The target is an FCD domain protein from Holdemania, possibly just one domain of it. Its binding site is mostly helical: a hydrophobic patch that extends onto a loop and is bordered by charged side chains.

Target sequence: MENQEKNSQMIVDDVIGQIGSGRLKIGEALPSEREMTQLYHVSRSCVREAMQVLALLGIVRIRPKEKTRVQAFQIEPFIQRISPLLFAQMGCEQDIAQFRLAVEIKAAQLAAEKGADEGLMELVAAMRQCEDEAQAAQLDLQFHKALVRNSGNTLLKIALDSVGSLMEYSVAHNRRQISTHSSLAILIDQHEQLTRTIAARQTEKAAELMKRHLRLEENREEIEK

Starting minibinder, 63 residues: DNERDYRVLAIAIRYLDRKLEQLLKDAEEGKVTPEEFAAQLAIILVQAFLAAEFKEKIEKRNS

Structure prediction before any mutation:
């Protein structure tokens, strides 16, 4: 029935509008189903439908025997939920490597155009002093994220952040592969060289160094033949 | 039930279409910064993916 759909959509739009204006706050409970039927002059079926839409969109949390509450929208828990499946079952290792090439080579070029090396050498220094592998992998991840942030392109930053759990898994995996046959110091040296190249505004060299750096992480198995 | 689930999906898609259209209009009129645009676009894309997952779940149940 078209009137039920329009009524459900009206409720969805109104609740979202109240959140946007601040009249409903994160964590705040919505009125009961019965109260909403009276407030909006609609059937309970319409209210239930609207609540299901809001829950699907990640705007509210519905739990049995509890009031429905506004929840903060968070992209990262969603990405974290699907990342192991994508990596393990769908063969995304090559896909994430190709994605990183597209994003990070361009980011290195953009950062170099501006000489935007902020924070990068500090991370290199921390890597050289770090003895814990889990922490070293996190510093490696942070270096790449900082480089993309320094590019100044917000969409590149969002794109990389959206695959953050896949990237984190990939970085740790590749570091384990490299460590079986060579010193991880080579990665730190490449990070340092890339930082100096960015600071010197050598755009084409920064792109080539990033490409070579990412290929070393990808092609470890071929090298080890 | 299936009829309700398809109505929920239809409403979510229509909302997302309107939200994207308004975001593009706001950007053209200079009402959002690039950072605000990117953040709102990211939310829309994730919500669209959630709707697609829901659609697949409905279709598997009916196959």
């Amino acid at each position: 029935m078209e009137n039920q759909e329009k009524n459900s959509q009206m409720i969805v739009d109104d609740v979202i509008g109240q959140i946007g204006s601040g009249r409903l706050k994160i964590g705040e409970a919505l009125p009961s189903e019965r109260e909403m039927t009276q407030l909006y002059h609609v059937s309970r079926s319409c209210v239930r439908e609207a609540m299901q839409v809001l829950a699907l969109l990640g705007i509210v949390r519905i739990r049995p025997k509890e009031k429905t509450r506004v929840q903060a929208f968070q992209i990262e828990p969603f990405i974290q939920r699907i990342s192991p499946l994508l990596f393990a079952q769908m063969g995304c290792e090559q896909d994430i490597a190709q994605f990183r090439l597209a994003v990070e080579i361009k980011a290195a070029q953009l950062a170099a155009e501006k000489g935007a090396d902020e924070g990068l050498m500090e991370l290199v220094a921390a890597m050289r002093q770090c003895e814990d592998e889990a922490q070293a992998a996190q510093l490696d991840l942070q270096f790449h994220k900082a480089l993309v942030r320094n590019s100044g392109n917000t969409l590149l930053k969002i794109a990389l952040d959206s695959v953050g759990s896949l990237m984190e898994y990939s970085v740790a995996h590749n570091r384990r592969q490299i460590s079986t046959h060579s010193s991880l110091a080579i990665l730190i040296d490449q990070h340092e060289q890339l930082t100096r190249t960015i600071a010197a505004r050598q755009t084409e060299k920064a792109a080539e160094l990033m490409k070579r750096h990412l290929r070393l992480e990808e092609n470890r198995e071929e090298i080890e033949k | 039930d299936n009829e309700r689930d398809y109505r929920v999906l239809a409403i979510a898609i229509r909302y997302l279409d309107r939200k994207l259209e308004q975001l593009l209009k706001d950007a053209e009129e200079g009402k959002v910064t690039p950072e605000e645009f990117a953040a709102q676009l990211a939310i829309i894309l994730v919500q669209a993916f959630l709707a697609a997952e829901f659609k697949e779940k409905i279709e598997k149940r009916n196959s």

Every structure here was predicted and every binding outcome inferred from those predictions, with nothing measured.

At the start, the binder's first helix laid Val8, Ile11, Tyr15 and Leu16 against a target surface that included Ile16, Val53 and Leu57. Its second helix covered the target's Leu56, Phe73 and Phe78. Each mutant carried one swap and was compared with the parent, the best design up to that point.

Following p.Leu50Tyr, in the second helix, the complex was predicted to be more stable. Leucine had rested against target Phe78, whereas tyrosine only grazed Leu56, Leu57, Gln74 and Phe78. Nearby, binder Phe49 gained contact with target Arg81, and binder Val46 lost target Ile75. The larger ring may have helped by shifting its neighbors, since its own light contacts explained little. The swap was kept.

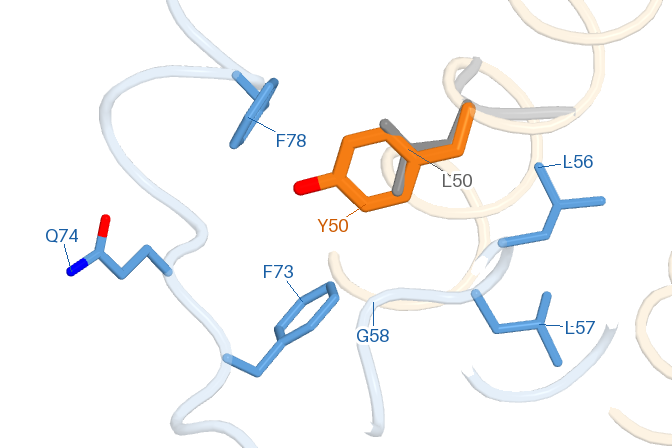
The p.Leu50Tyr swap near target Leu56, Leu57, Gln74 and Phe78, with the old binder overlaid on the new pose, the old side chain gray, the new one orange and target residues blue. These views use one predicted model apiece and draw its polar contacts as dashes; a bond that most other predictions lack is treated as absent in the text.

In the p.Glu35Asp mutant, predicted recognition of the target was intact. Neither acid made lasting contact from this second-helix position, so shortening the side chain while retaining its charge probably disturbed little. The parent stayed as it was.

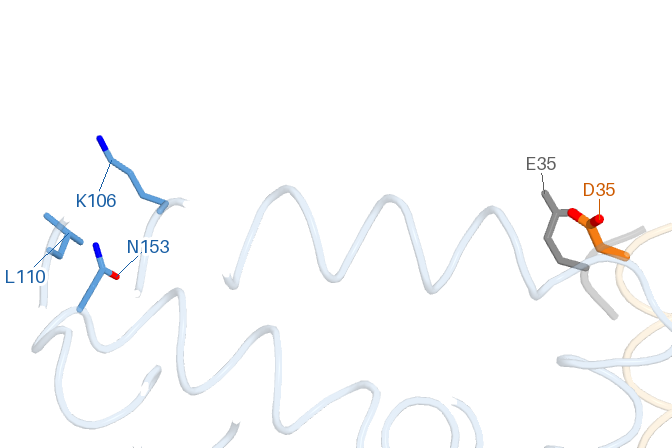
The p.Glu35Asp swap, with target Lys106, Leu110 and Asn153.

The p.Val46Ala swap was computed to be favorable for binding. Alanine preserved the second helix's packing against target Phe73 and Phe78, while binder Tyr50 gained contact with Phe73 and a hydrogen bond to the Phe78 backbone. Trimming the branched valine apparently let the tyrosine settle in, a reminder that a swap can act through a neighbor. This mutant became the parent.

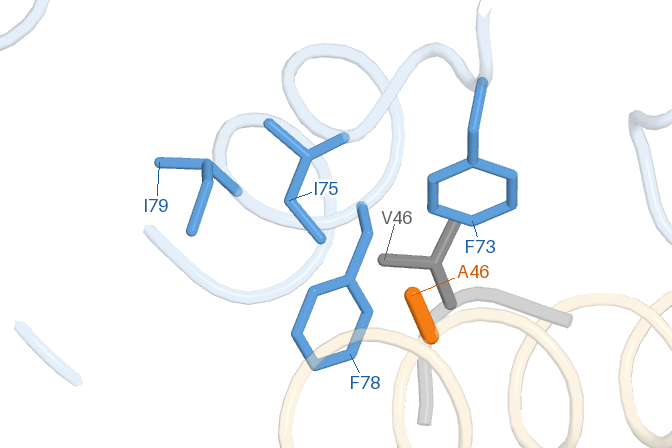
The p.Val46Ala swap beside target Phe73, Ile75 and Phe78.

Placing p.Gln47Met in the binder's second helix was expected to lower affinity. Glutamine had touched target Leu57 and Phe73 and hydrogen-bonded to the Leu57 backbone. Methionine kept the packing and reached target Ile59, but lost that bond, and binder Tyr50 lost its hold on target Phe78. New hydrophobic contacts from binder Ala12 and Leu45 seemingly could not compensate, and Gln47 was retained.

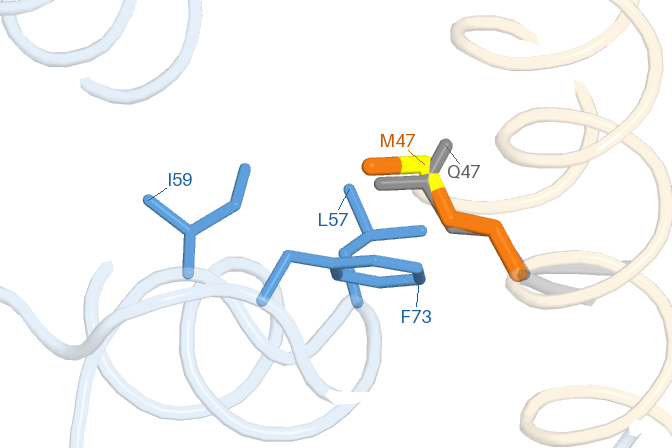
The p.Gln47Met swap among target Leu57, Ile59 and Phe73.

Carrying p.Tyr50Val, the binder formed a weaker modelled interaction than the parent did. Tyrosine had lain against target Phe73 and Phe78 and hydrogen-bonded to the backbone of Gln74 and Phe78. Valine, short and without a hydroxyl, reached only target Leu56. That loss probably outweighed a new hydrogen bond from binder Arg14 to target Gln9, and the swap was dropped.

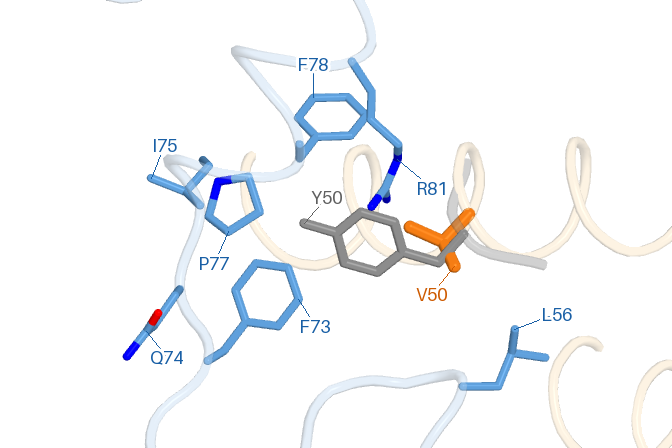
The p.Tyr50Val swap, with target Leu56, Phe73, Gln74 and Phe78.

Introducing p.Val8Asn into the first helix sharply lowered predicted affinity. Valine had nestled against target Glu49, Gln52 and Val53. The mutant could not be placed reliably on the target, so its contacts were unknown. A plausible cause was the cost of burying a polar amide where a nonpolar side chain had fitted. Val8 stayed.

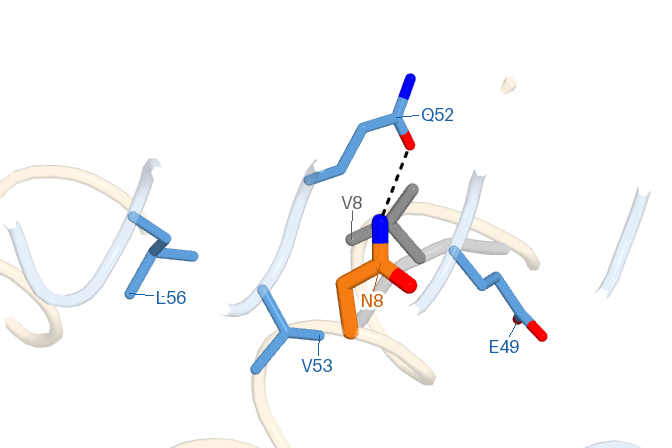
The p.Val8Asn swap near target Glu49, Gln52 and Val53.

After p.Phe49Arg, the modelled complex was far less stable. From the second helix, phenylalanine had leaned on target Phe78 and Arg81, but with arginine no trustworthy arrangement emerged. Removing the ring and bringing a positive charge near Arg81 may both have contributed. The parent kept Phe49.

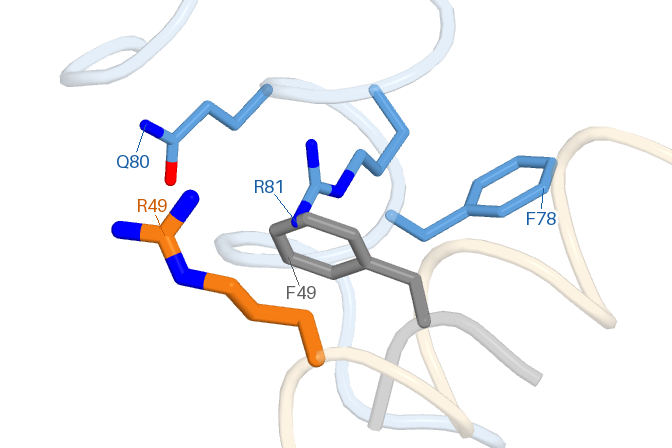
The p.Phe49Arg swap, with target Phe78, Gln80 and Arg81.

In the p.Glu59Ala mutant, recognition of the target was predicted to be better. Neither residue steadily touched the target from this spot near the end of the second helix, and the only contact change was that binder Arg4 no longer lay against target Glu49. The contacts did not explain the gain, although alanine's preference for helices might have played a part. The swap was carried forward.

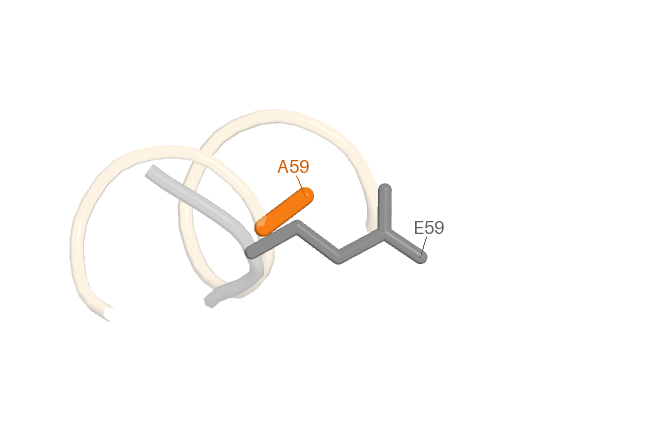
The p.Glu59Ala swap, with no target residue near enough to draw.

For target binding, p.Tyr50Arg was computed to be unfavorable. In this parent, tyrosine contacted target Phe73, Pro77 and Phe78 and bonded to the Gln74 and Phe78 backbone. Arginine still touched Phe73, but otherwise turned to target Leu56, bonding to the backbone there and at Ala55, while binder Leu45 picked up Phe78. Because leucine, valine and arginine all trailed tyrosine, the position seemed to suit a ring tipped with a hydroxyl. Tyr50 remained.

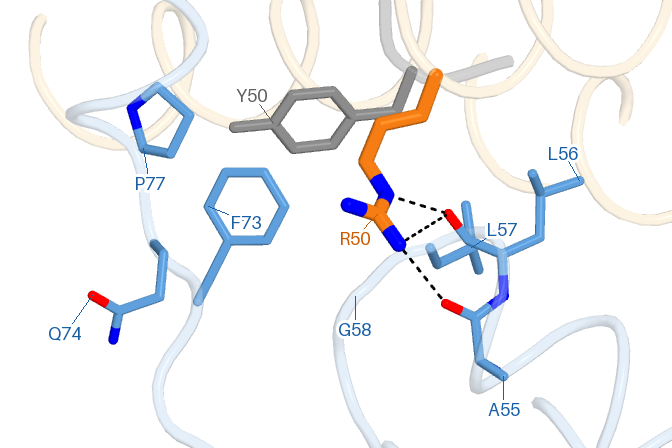
The p.Tyr50Arg swap among target Ala55, Leu56, Phe73, Gln74 and Pro77.

In the first helix, p.Arg14Asn was expected to leave affinity about the same. Arginine had formed a salt bridge with target Glu5, whereas asparagine merely brushed target Gln9. The bridge apparently added little, as often happens when water competes for charged groups. The swap was not adopted.

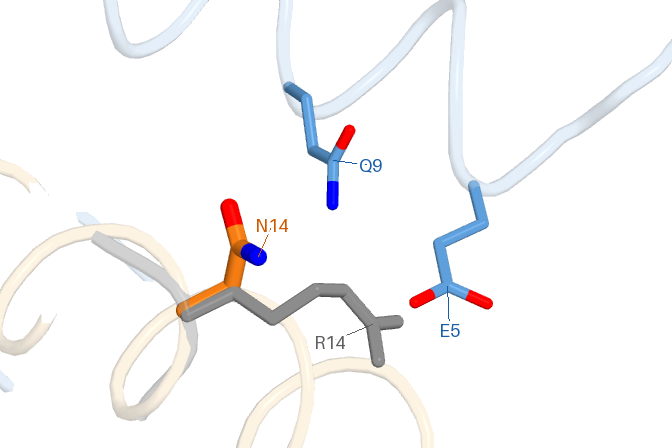
The p.Arg14Asn swap beside target Glu5 and Gln9.

With p.Glu53Gln, the binder's predicted interaction was much weaker than the parent's. This second-helix glutamate had formed a salt bridge with target Arg81. Glutamine still touched Arg81 and hydrogen-bonded to it, so the missing negative charge was the likely cause. Set beside the Arg14 result, this suggested that salt bridges in one interface can differ greatly in value. Glu53 was retained.

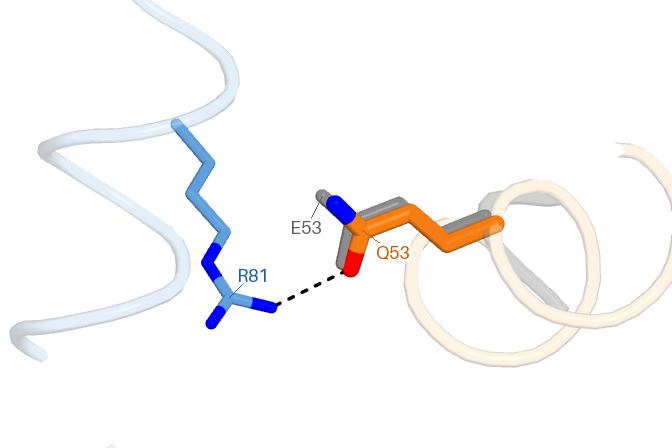
The p.Glu53Gln swap next to target Arg81.

Introducing p.Phe49Asp greatly lowered the computed affinity. Like phenylalanine, aspartate contacted target Phe78 and Arg81, and it even added a salt bridge to Arg81. However, binder Tyr50 lost its packing against Phe78, which binder Leu45 now touched. Since both a positive and a negative replacement fared badly, the broad nonpolar face of Phe49 probably mattered more than charge pairing. The parent was unchanged.

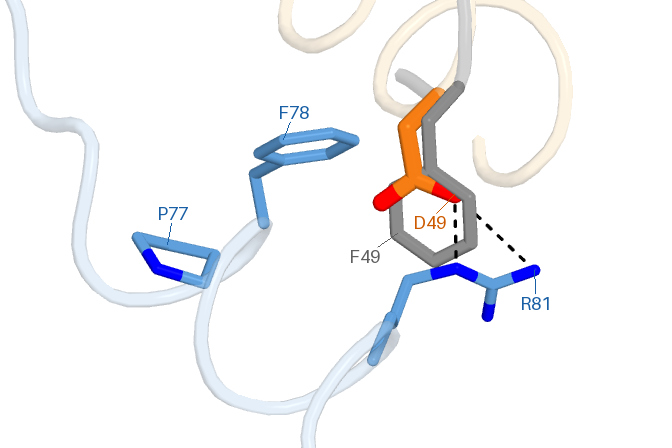
The p.Phe49Asp swap, with target Pro77, Phe78 and Arg81.

Following p.Ala27Gly, the complex was predicted to be much less stable. Neither residue had a persistent target contact, so the interface offered no explanation. Glycine makes a backbone more flexible and may have destabilized the first helix, where this position lay. Ala27 stayed.

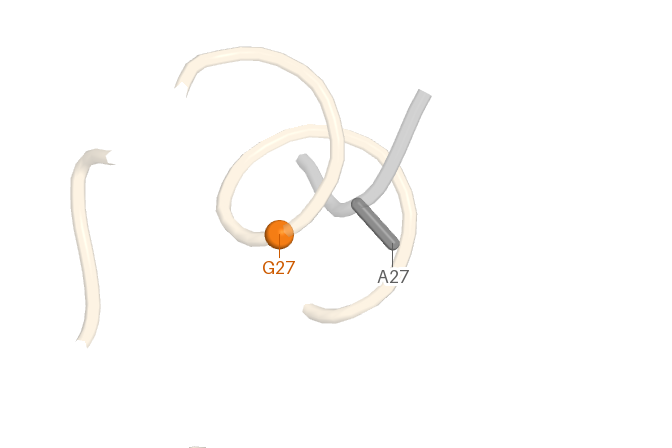
The p.Ala27Gly swap, with no target residue within drawing distance.

In the p.Ala42Leu mutant, modelled recognition was essentially unchanged. Alanine had only skimmed target Ile75 and Phe78 from the second helix, and leucine did the same. The added hydrophobic bulk seemed to find nothing to fill, and it was not carried forward.

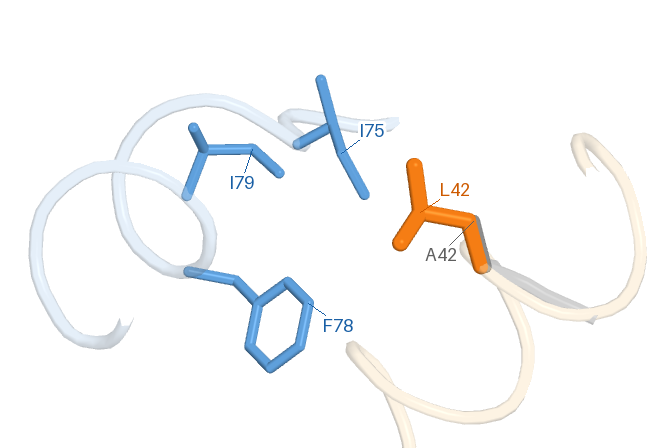
The p.Ala42Leu swap near target Ile75, Phe78 and Ile79.

The p.Ala51Val swap had no appreciable effect on predicted binding. Valine turned a glancing contact between the second helix and target Leu56 into proper packing. Any benefit may have been too small to matter, or offset by valine's poorer fit to helical backbones. The parent kept alanine.

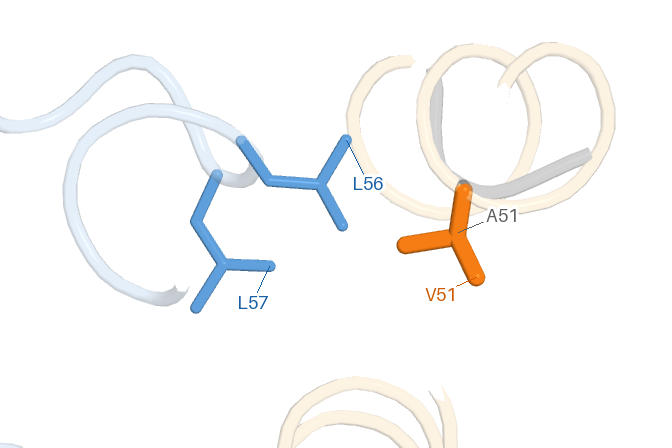
The p.Ala51Val swap beside target Leu56 and Leu57.

Placing p.Ile43Phe in the second helix was expected to lower affinity severely. Isoleucine had sat against target Phe73. Phenylalanine kept that contact and added target Ile75, while binder Ala12 reached target Leu57. These gains did not account for the drop, though the bulky ring may have strained the fit. The swap was discarded.

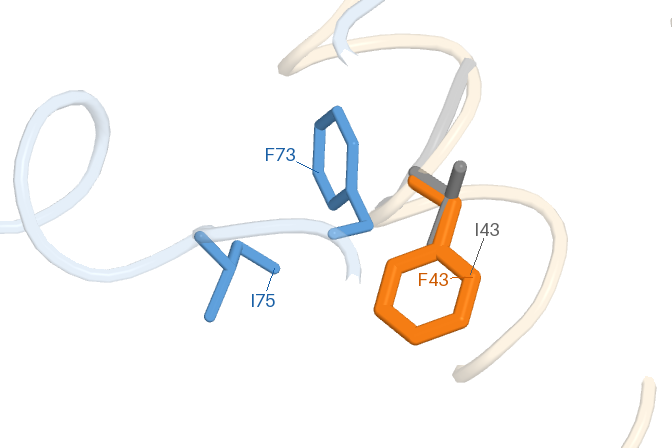
The p.Ile43Phe swap, with target Phe73 and Ile75.

The best design overall combined p.Leu50Tyr, p.Val46Ala and p.Glu59Ala. It was predicted to bind far better than the starting design, and its interface was modelled with confidence.

Final sequence: DNERDYRVLAIAIRYLDRKLEQLLKDAEEGKVTPEEFAAQLAIILAQAFYAAEFKEKIAKRNS

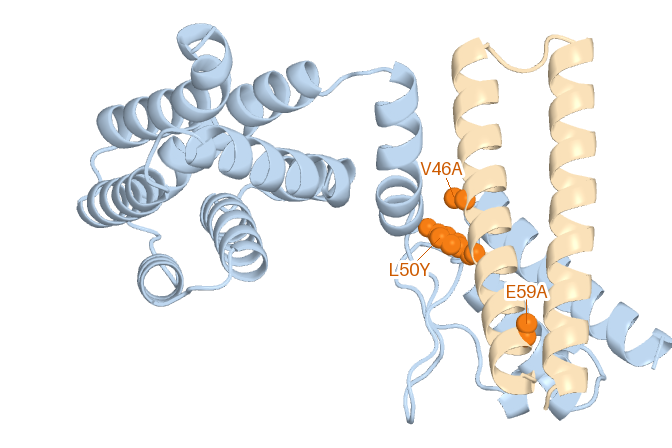
The whole final complex, with the target pale blue, the binder pale orange and binder Ala46, Tyr50 and Ala59 as orange spheres.

Taken together, the predictions favored a second helix fitted closely around target Phe73 and Phe78. On the binder, that meant tyrosine at 50 for packing and backbone hydrogen bonds, a small alanine at 46, an aromatic ring at 49 and isoleucine at 43. They also favored the amide of Gln47 for the backbone of target Leu57, and the negative charge of Glu53 opposite target Arg81. On the first helix, they preferred nonpolar Val8 against target Val53. Binder Ile11, Tyr15 and Leu16 supplied further packing, and Arg7 and Arg18 paired with target Glu49 and Asp13, though none of these was varied.

Away from the interface, the predictions preferred alanine at binder positions 27 and 59, and they were indifferent to the swaps tried at 14, 35, 42 and 51. They argued against asparagine at 8, glycine at 27, phenylalanine at 43, methionine at 47, either charge at 49, giving up the tyrosine at 50 and neutralizing 53, even where the replacement brought new contacts.